# Tuning a minibinder against L-2,4-diaminobutyric acid acetyltransferase

Our target is L-2,4-diaminobutyric acid acetyltransferase from Actinomycetota.

Here is the target sequence: MDPDDEDHPSITFRPPTPDDARVVWQMARDSGALDLNSPYAYLLVCDHFAATSLVAEEPDGRLVGFVAAYRPPTEPDVVFVWQIAVDPARRGHGIAQRMLHALVDRLLPLGVLGLTATVTPGNEPSRRLFQSLARDRRTRFEERPLYDEELFPGEGHEAEHRVLIAPLAPTAPT

And here is the 76-residue minibinder we start from: SERRRRELNEEAFQAFARFLRENFGFDLDEYEGSDEDEDRLMEGAVAYFFYLQENDPDWRDKMRNLTRRAIAWKKR

Predicted complex (target, then binder):
């Protein structure tokens, strides 16, 4: 018997509901790496964009991760991952990777052909996460500049690069 | 019509199956679901989708239809 299977809670992935929004906001606030949006933004994510988003949940109902994502109206062939976070106490267990795979598997039958996100040039952990998704799906990872620093009000916000993982095929990883 | 759409979807799936046989030596009738079969299927499907993007103006619809058909096929 594998002791890791016995000693670790199972994680499930499901669409969020509006009741999740407070905790999703708290995870974004506590991440240390995300731009924190208004609580109302997370309520809209958990309501209007629930079908393209995910929460990671332990058996006791504790949320340990989320993906806020949507199909952009101007590019509905892709799902745009706006924010992704894992509870710091649960990092190192592949939850972010597992959430992205679960999201892809849900959205492929709905006509999504690729996954996209933005990363700042120095955000190597996020870049590695998306590179790993492309590797696991045997597909192409592309990165190009998207939003120059000048598009952000104020000072100090880095440019955003678009990453694209496409084409996505229906076969399961591993 | 719905009947015609189903006929075109099956034709698209058979074109994919032929591509795998001809270019990857992989016969879907011999698929048993092993890790090796899954890897070969995934690599072949991605290669076919790149081929469609380069050679077929209807690649978006064909990829979507093939994806839905392949998901249904794997669940049998």
């Amino acid at each position: 018997m594998d002791p890791d299977d016995e000693d670790h809670p199972s994680i499930t992935f499901r669409p969020p509901t509006p009741d999740d929004a407070r905790v999703v906001w708290q995870m974004a606030r506590d991440s240390g790496a995300l731009d924190l949006n208004s609580p109302y933004a997370y309520l809209l994510v958990c309501d209007h964009f629930a079908a393209t988003s995910l929460v990671a949940e332990e058996p006791d109902g504790r949320l340990v991760g989320f993906v806020a994502a949507y199909r952009p109206p101007t590019e509905p062939d892709v799902v745009f991952v706006w924010q992704i976070a894992v509870d710091p106490a649960r990092r190192g267990h592949g939850i972010a990777q597992r959430m992205l795979h679960a999201l892809v598997d849900r959205l492929l039958p709905l006509g999504v052909l690729g996954l996209t996100a933005t990363v700042t040039p120095g955000n190597e952990p996020s870049r590695r996460l998306f590179q790993s998704l492309a590797r696991d799906r045997r597909t192409r990872f592309e990165e190009r500049p998207l939003y120059d620093e000048e598009l952000f009000p104020g000072e100090g916000h880095e440019a955003e690069h678009r990453v694209l993982i496409a084409p996505l095929a229906p076969t399961a990883p591993t | 019509s719905e009947r015609r759409r189903r006929e075109l979807n099956e034709e698209a799936f058979q074109a994919f199956a032929r591509f795998l046989r001809e270019n990857f030596g992989f016969d879907l009738d011999e698929y048993e679901g092993s890790d090796e079969d899954e890897d070969r299927l995934m690599e072949g499907a991605v290669a076919y989708f790149f081929y469609l993007q380069e050679n077929d103006p209807d690649w978006r619809d064909k990829m979507r239809n093939l994806t839905r058909r392949a998901i249904a096929w794997k669940k049998r």

Every structure and binding outcome that follows is a computed prediction, with no laboratory measurement behind it.

## Round 1: Phe49Trp

Given Phe49Trp, a mutation in the binder's second helix, the variant is expected to surpass the starting design in binding the target. The original phenylalanine lies along the target loop from Pro167 to Pro170. Tryptophan keeps Pro167, lets go of the rest and reaches Ala166 on the adjoining strand.

Other binder residues shift too. Asp35 gains a salt bridge to the target's Arg138, and Glu38 settles against that arginine as Glu43 stops packing there. Met42 trades the target's Arg137 and Thr171 for Ala169. So the larger ring may help by changing how the whole helix sits. This variant becomes our template, the best design so far, on which the next mutation is made.

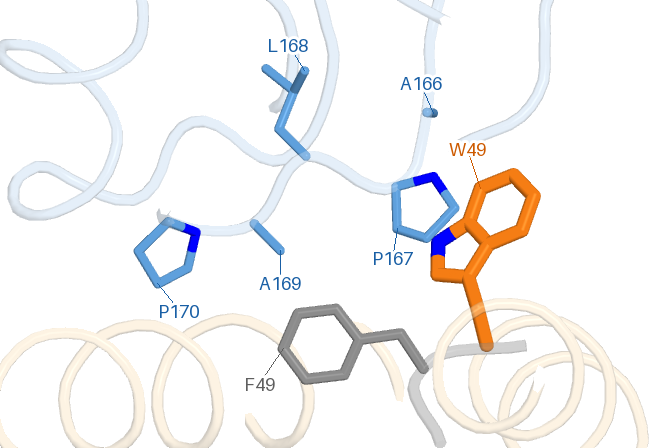
Phe49Trp, with the old side chain in gray, the new one in orange and target residues Ala166 to Pro170 in blue. In every panel, a dashed line is a polar contact in that particular model; the text counts only contacts that most of the models share.

## Round 2: Arg68Met

In the Arg68Met variant, the binder's predicted hold on the target is about unchanged. We are now on the third helix, where arginine sits at the fringe of the target loop from Pro109 to Gly111. Methionine rests more fully against Pro109, but that nonpolar contact seems to offer no net advantage. We keep arginine.

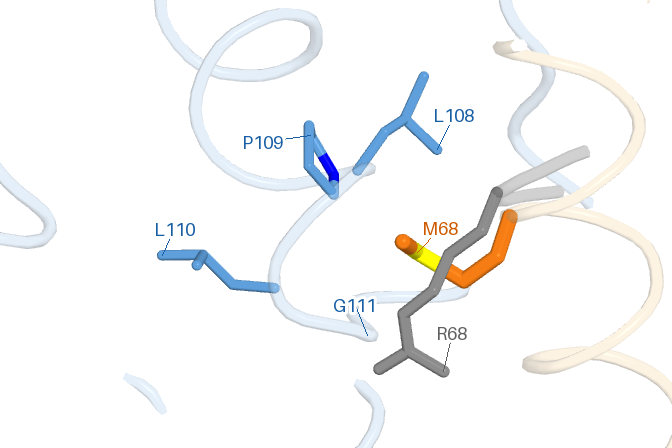
Arg68Met beside target residues Leu108 to Gly111.

## Round 3: Ala45Phe

Computed binding affinity following Ala45Phe turns out higher than the template's. Alanine, on the second helix, only grazes the target's Pro167, whereas phenylalanine lies against both Pro167 and Ala169. Aromatic rings make good partners for proline, and the likely benefit is that the ring covers a nonpolar patch that a methyl group leaves open. Phe45 joins Trp49 in the template.

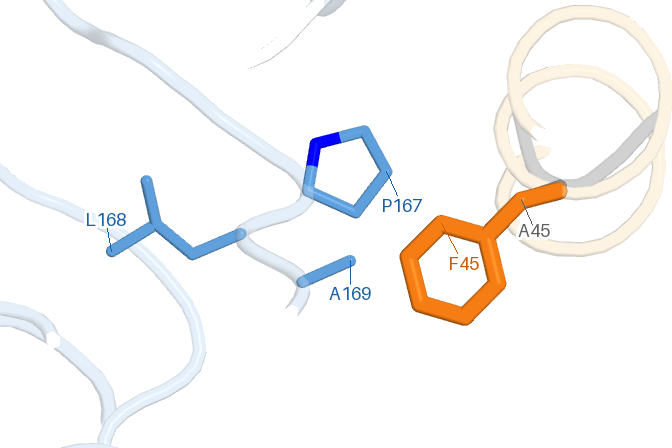
Ala45Phe with the target's Pro167, Leu168 and Ala169.

## Round 4: Arg68Trp

One would expect the Arg68Trp variant, compared with the template, to bind the target far more weakly. In the current template's model, Arg68 donates a hydrogen bond to the backbone of the target's Pro109. Tryptophan replaces that bond with packing against the proline, and the binder's Thr67 loses touch with the target's Leu108.

Remember that methionine also rests on Pro109, at no apparent cost. That points to the bulky, rigid ring as the trouble, perhaps because it nudges the helix out of position. Arg68 stays.

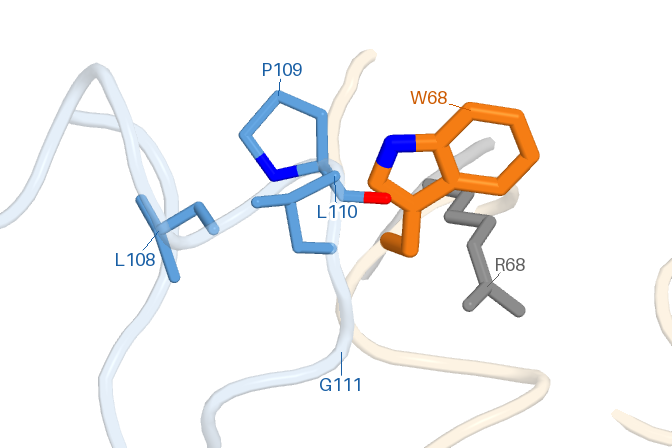
Arg68Trp next to the target loop from Leu108 to Gly111.

## Round 5: Phe45Leu

Given Phe45Leu, the variant is expected to roughly equal the template in binding the target. Leucine still covers the target's Pro167, although the Ala169 contact goes, as does the bond from the binder's Arg68 to the target's Pro109 backbone. Taking alanine, phenylalanine and leucine together, we can infer that position 45 benefits from a sizeable hydrophobic group, which need not be aromatic. The template retains Phe45.

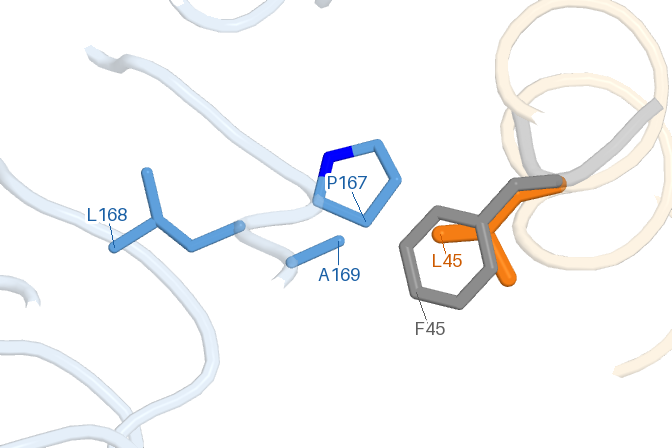
Phe45Leu alongside target residues Pro167 to Ala169.

## Round 6: Arg60Lys

In the Arg60Lys variant, the binder's modelled grip on the target is much the same. Arg60, on the third helix, leans against the target's Asp77 and forms a salt bridge with it. Lysine does both and also touches the target's Leu113. One long, positive side chain appears to stand in for another, and we leave the template alone.

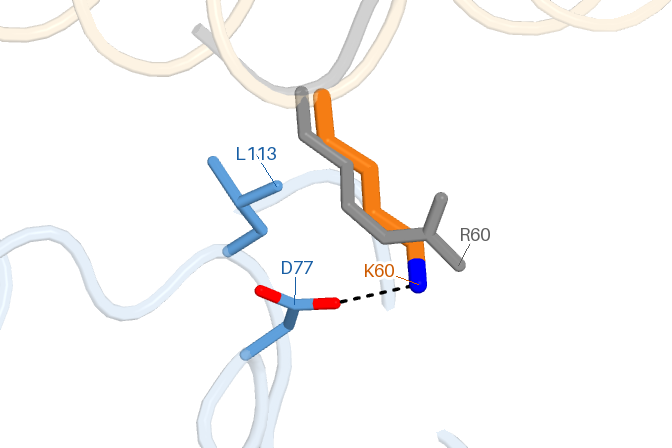
Arg60Lys with the target's Asp77 and Leu113.

## Round 7: Arg60Tyr

Predicted affinity following Arg60Tyr comes out essentially unchanged. Tyrosine gives up the salt bridge, but it lies against the target's Asp77 and Leu113 and hydrogen-bonds to the backbone of Gly111. Meanwhile, the binder's Trp49 and Met63 come away from Leu113, and its Arg64 loses its own bridge to Asp77.

The gains may simply offset the losses. Either way, a positive charge at position 60 looks dispensable, though with nothing gained we stay with arginine.

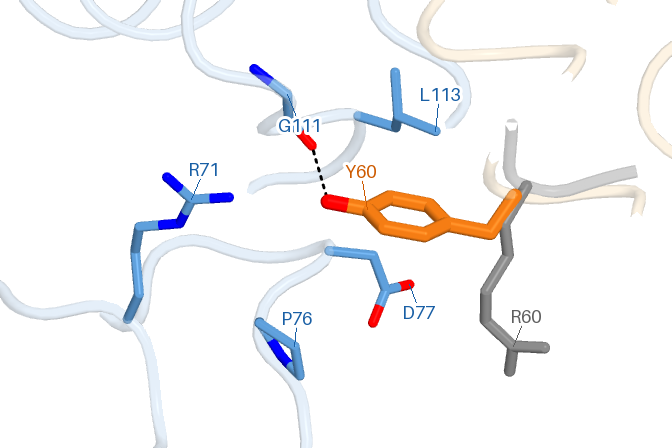
Arg60Tyr among target residues including Pro76, Asp77, Gly111 and Leu113.

## Round 8: Phe50Asp

We would expect the Phe50Asp variant to bind the target more tightly than the template does. Phenylalanine, on the second helix, rests against Arg140 in a target strand. Aspartate turns that contact into a salt bridge, while the binder's Val46 ceases to touch Arg140.

Notice that we give up hydrophobic bulk and still come out ahead, presumably because this arginine is better served by an opposite charge. Asp50 goes into the template with Phe45 and Trp49.

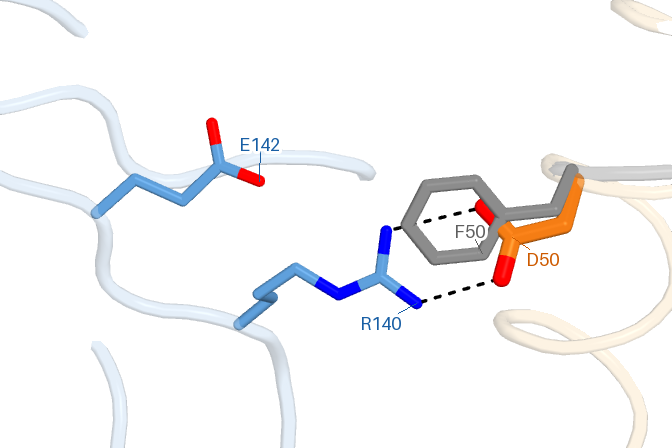
Phe50Asp near the target's Arg140 and Glu142.

## Round 9: Ile71Arg

Given Ile71Arg, the variant is expected to fall far short of the template in binding the target. From the third helix, isoleucine spans two target loops, touching Leu108 and Pro109 on one and Pro170 on the other. Arginine keeps only Pro170.

Its binder neighbours suffer as well: Thr67 leaves Leu108, and Arg68 and Lys74 lose their hydrogen bonds to the target backbone at Pro109 and Pro170, respectively. A long, charged side chain seems poorly suited to this nonpolar spot, so we keep Ile71.

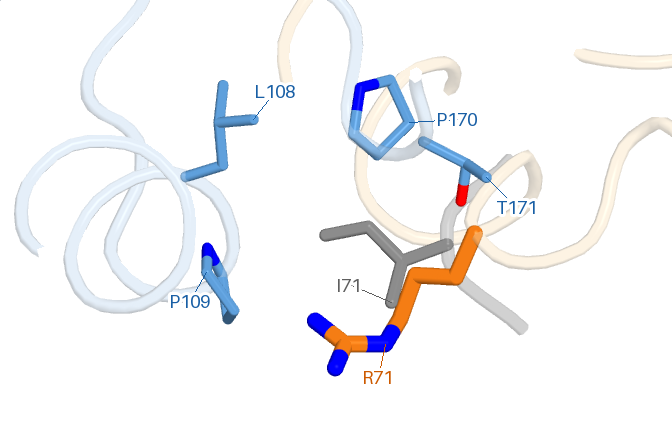
Ile71Arg with target residues Leu108, Pro109, Pro170 and Thr171.

## Round 10: Glu38Tyr

In the Glu38Tyr variant, the binder's hold on the target is predicted to be weaker. Glutamate, on the second helix, lies against the target's Arg138 and Ala172. Tyrosine preserves those contacts, adds Thr171 and hydrogen-bonds to the backbone of Pro170.

But look at what happens nearby. The binder's Lys74 loses its own bond to Pro170, and its Asp35 loses the salt bridge to Arg138. The ring may be making its contacts at the expense of more useful ones. Glu38 remains.

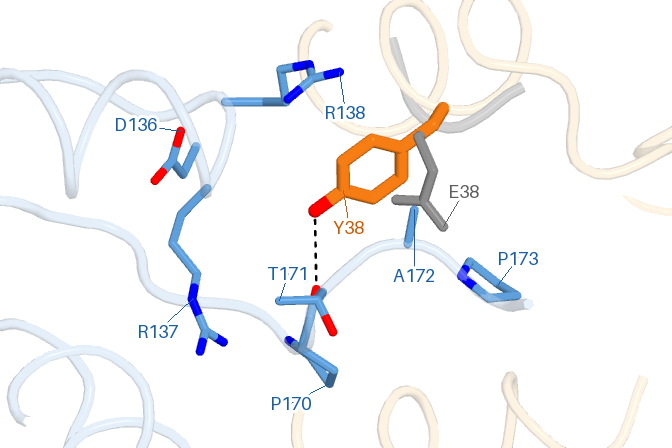
Glu38Tyr amid target residues Asp136 to Arg138 and Pro170 to Pro173.

## Round 11: Met42Asp

Modelled affinity following Met42Asp turns out much lower. Methionine reaches from the second helix to the target's Arg138 and Ala169. Aspartate stays against Arg138 and forms a salt bridge there, but abandons Ala169. The binder's Asp35 also loses its bridge to that arginine, and Glu38 no longer packs against it.

Why might an acid help at position 50 and hurt here? Arg138 already has acidic partners, so another may just compete with them while removing useful nonpolar contact. We hold on to Met42.

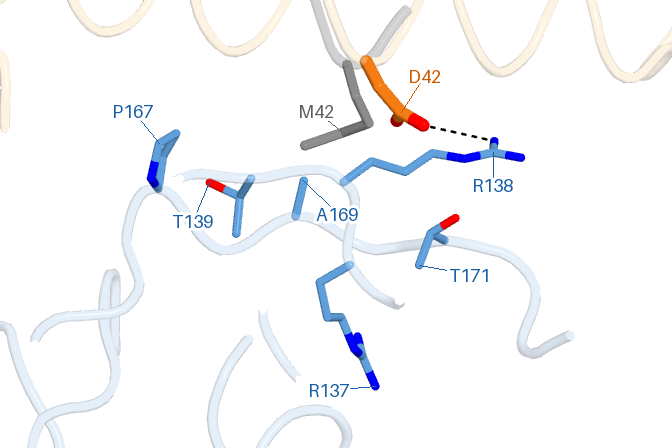
Met42Asp with target residues including Arg138, Thr139, Pro167 and Ala169.

## Round 12: Arg64Met

One would expect the Arg64Met variant to bind about as tightly as the template. Arg64, on the third helix, pairs its charge with the target's Asp77 and lies across Gly111 and Leu113. Methionine touches the same residues without the salt bridge, and the binder's Arg60 stops packing against Asp77. A long side chain covering this surface may matter more than the charge at its tip. The template is unchanged.

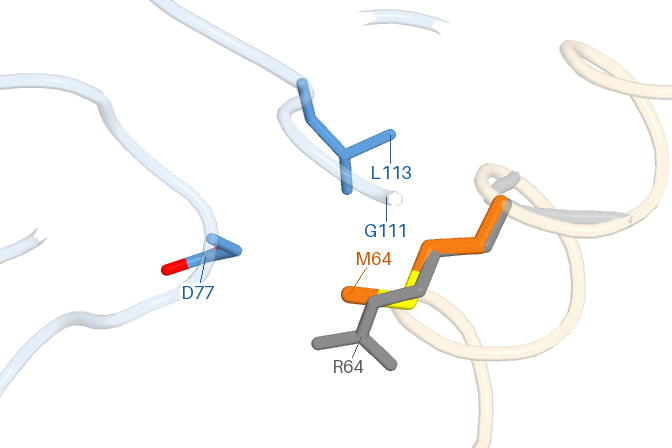
Arg64Met beside the target's Asp77, Gly111 and Leu113.

## Round 13: Met42Gln

Given Met42Gln, the variant is expected to fall short of the template in binding the target. Glutamine maintains the contact with the target's Arg138 and adds a hydrogen bond to the Pro170 backbone, but it loses Ala169. It is neutral and close to methionine in length, which may be why it costs less than aspartate. Still, the polar bond apparently cannot replace the nonpolar packing, and methionine stays.

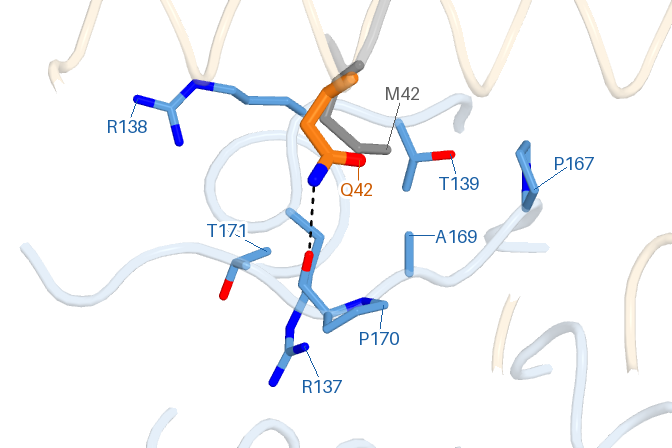
Met42Gln with target residues including Arg138, Ala169 and Pro170.

## Round 14: Glu38Leu

In the Glu38Leu variant, the binder's computed hold on the target is far weaker. Leucine touches the target's Arg138 and Ala172 just as glutamate does, and the visible loss is the bond from the binder's Lys74 to the target's Pro170 backbone.

Tyrosine also costs that bond, and both replacements remove a negative charge beside Arg138, so either effect could contribute. The contacts do not explain why leucine's penalty is so large. We keep glutamate.

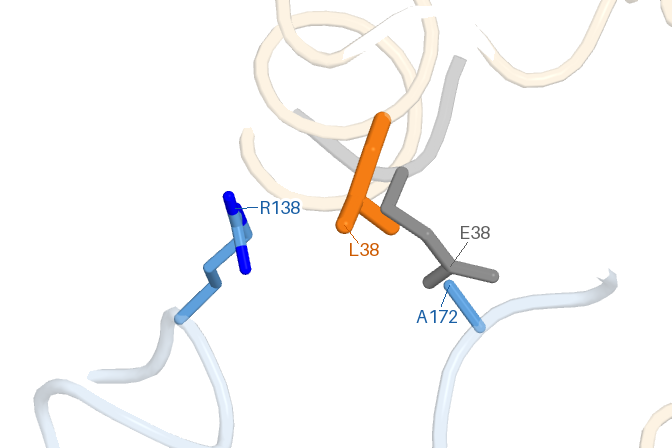
Glu38Leu with the target's Arg138 and Ala172.

## Round 15: Thr67Tyr

Predicted binding affinity following Thr67Tyr turns out far lower. Threonine, on the third helix, touches the target's Leu108. Tyrosine keeps that contact and extends to the target's Leu113 and Leu168, packing against them and hydrogen-bonding to their backbones.

Elsewhere, the binder's Arg68 loses its bond to the target's Pro109, and Lys74 comes off the target's Thr171. Perhaps fitting the ring displaces the helix, but the contacts alone do not account for such a drop. Thr67 is retained.

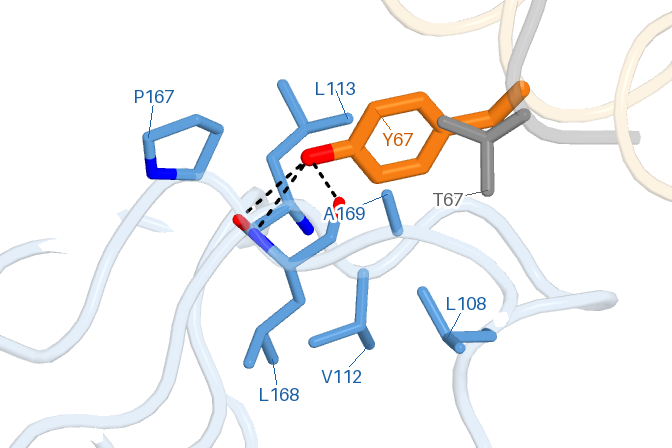
Thr67Tyr among target residues including Leu108, Leu113 and Leu168.

## Round 16: Met42Glu

We would expect the Met42Glu variant to bind much more weakly than the template. Glutamate remains against the target's Arg138 and finds a hydrogen bond to the Thr139 backbone. However, the Ala169 contact disappears, along with the bond from the binder's Lys74 to the target's Pro170.

Aspartate, glutamine and glutamate all lose Ala169, and the acids fare worst. That suggests a preference for a nonpolar side chain here, with an extra penalty for negative charge. Met42 keeps its place.

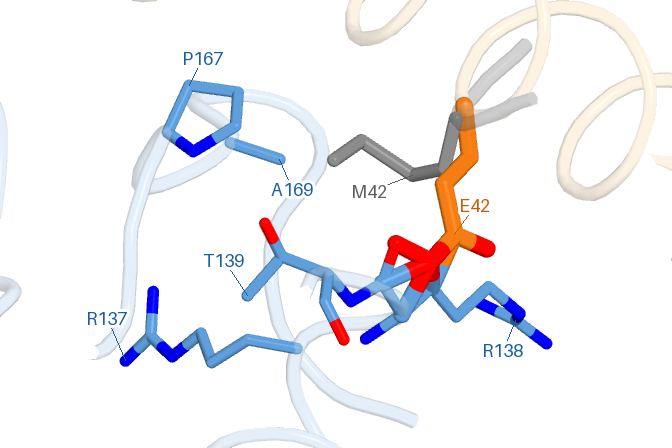
Met42Glu near target residues Arg137 to Thr139, Pro167 and Ala169.

## Round 17: Asp39Tyr

Given Asp39Tyr, the variant is expected to trail the template in binding the target. Aspartate, on the second helix, forms a salt bridge with the target's Arg138, which tyrosine merely brushes. The binder's Asp35 loses its bridge too, while Thr67 parts from the target's Leu108 and Arg68 loses its bond to the Pro109 backbone. Charge pairing at Arg138 may therefore help seat the binder as a whole. We keep Asp39.

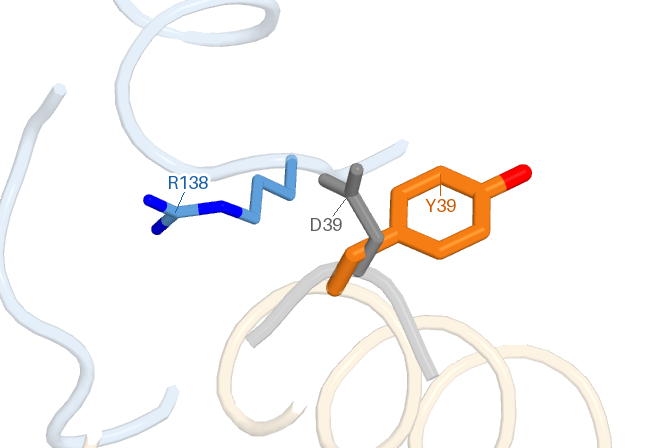
Asp39Tyr beside the target's Arg138.

## Ala45Phe, Phe49Trp and Phe50Asp together

The best design overall carries Ala45Phe, Phe49Trp and Phe50Asp, all on the second helix. It is predicted to bind far better than the starting design, and its interface is modelled with confidence.

Here is its sequence: SERRRRELNEEAFQAFARFLRENFGFDLDEYEGSDEDEDRLMEGFVAYWDYLQENDPDWRDKMRNLTRRAIAWKKR

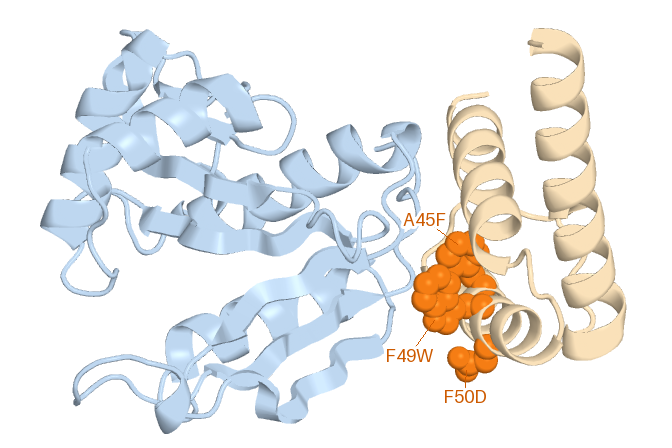
The final complex, with the target in pale blue, the binder in pale orange and the side chains changed by Ala45Phe, Phe49Trp and Phe50Asp as orange spheres.

## What this target wants from a binder

Along the binder's second helix, the predictions favor hydrophobic cover for the target's Ala166, Pro167 and Ala169: methionine at 42, phenylalanine or leucine at 45, and tryptophan at 49. They favor acids on either side of that patch, with Asp35, Glu38 and Asp39 around the target's Arg138, and Asp50 paired with its Arg140.

On the third helix, they favor isoleucine at 71, between the target's Leu108, Pro109 and Pro170, and a compact threonine at 67. The binder's Met63, Ala70 and Lys74 also make contact, though we have not varied them. There is more freedom at positions 60, 64 and 68, where arginine can give way, one site at a time, to lysine or tyrosine at 60 and to methionine at the other two.

Finally, the predictions argue against polar and especially acidic residues at 42, arginine at 71, large aromatic rings at 67 or 68, and trading the acids at 38 or 39 for bulky, uncharged groups. Several of these mutations make new contacts while their neighbours lose old ones, so judge each side chain by what happens across the whole interface.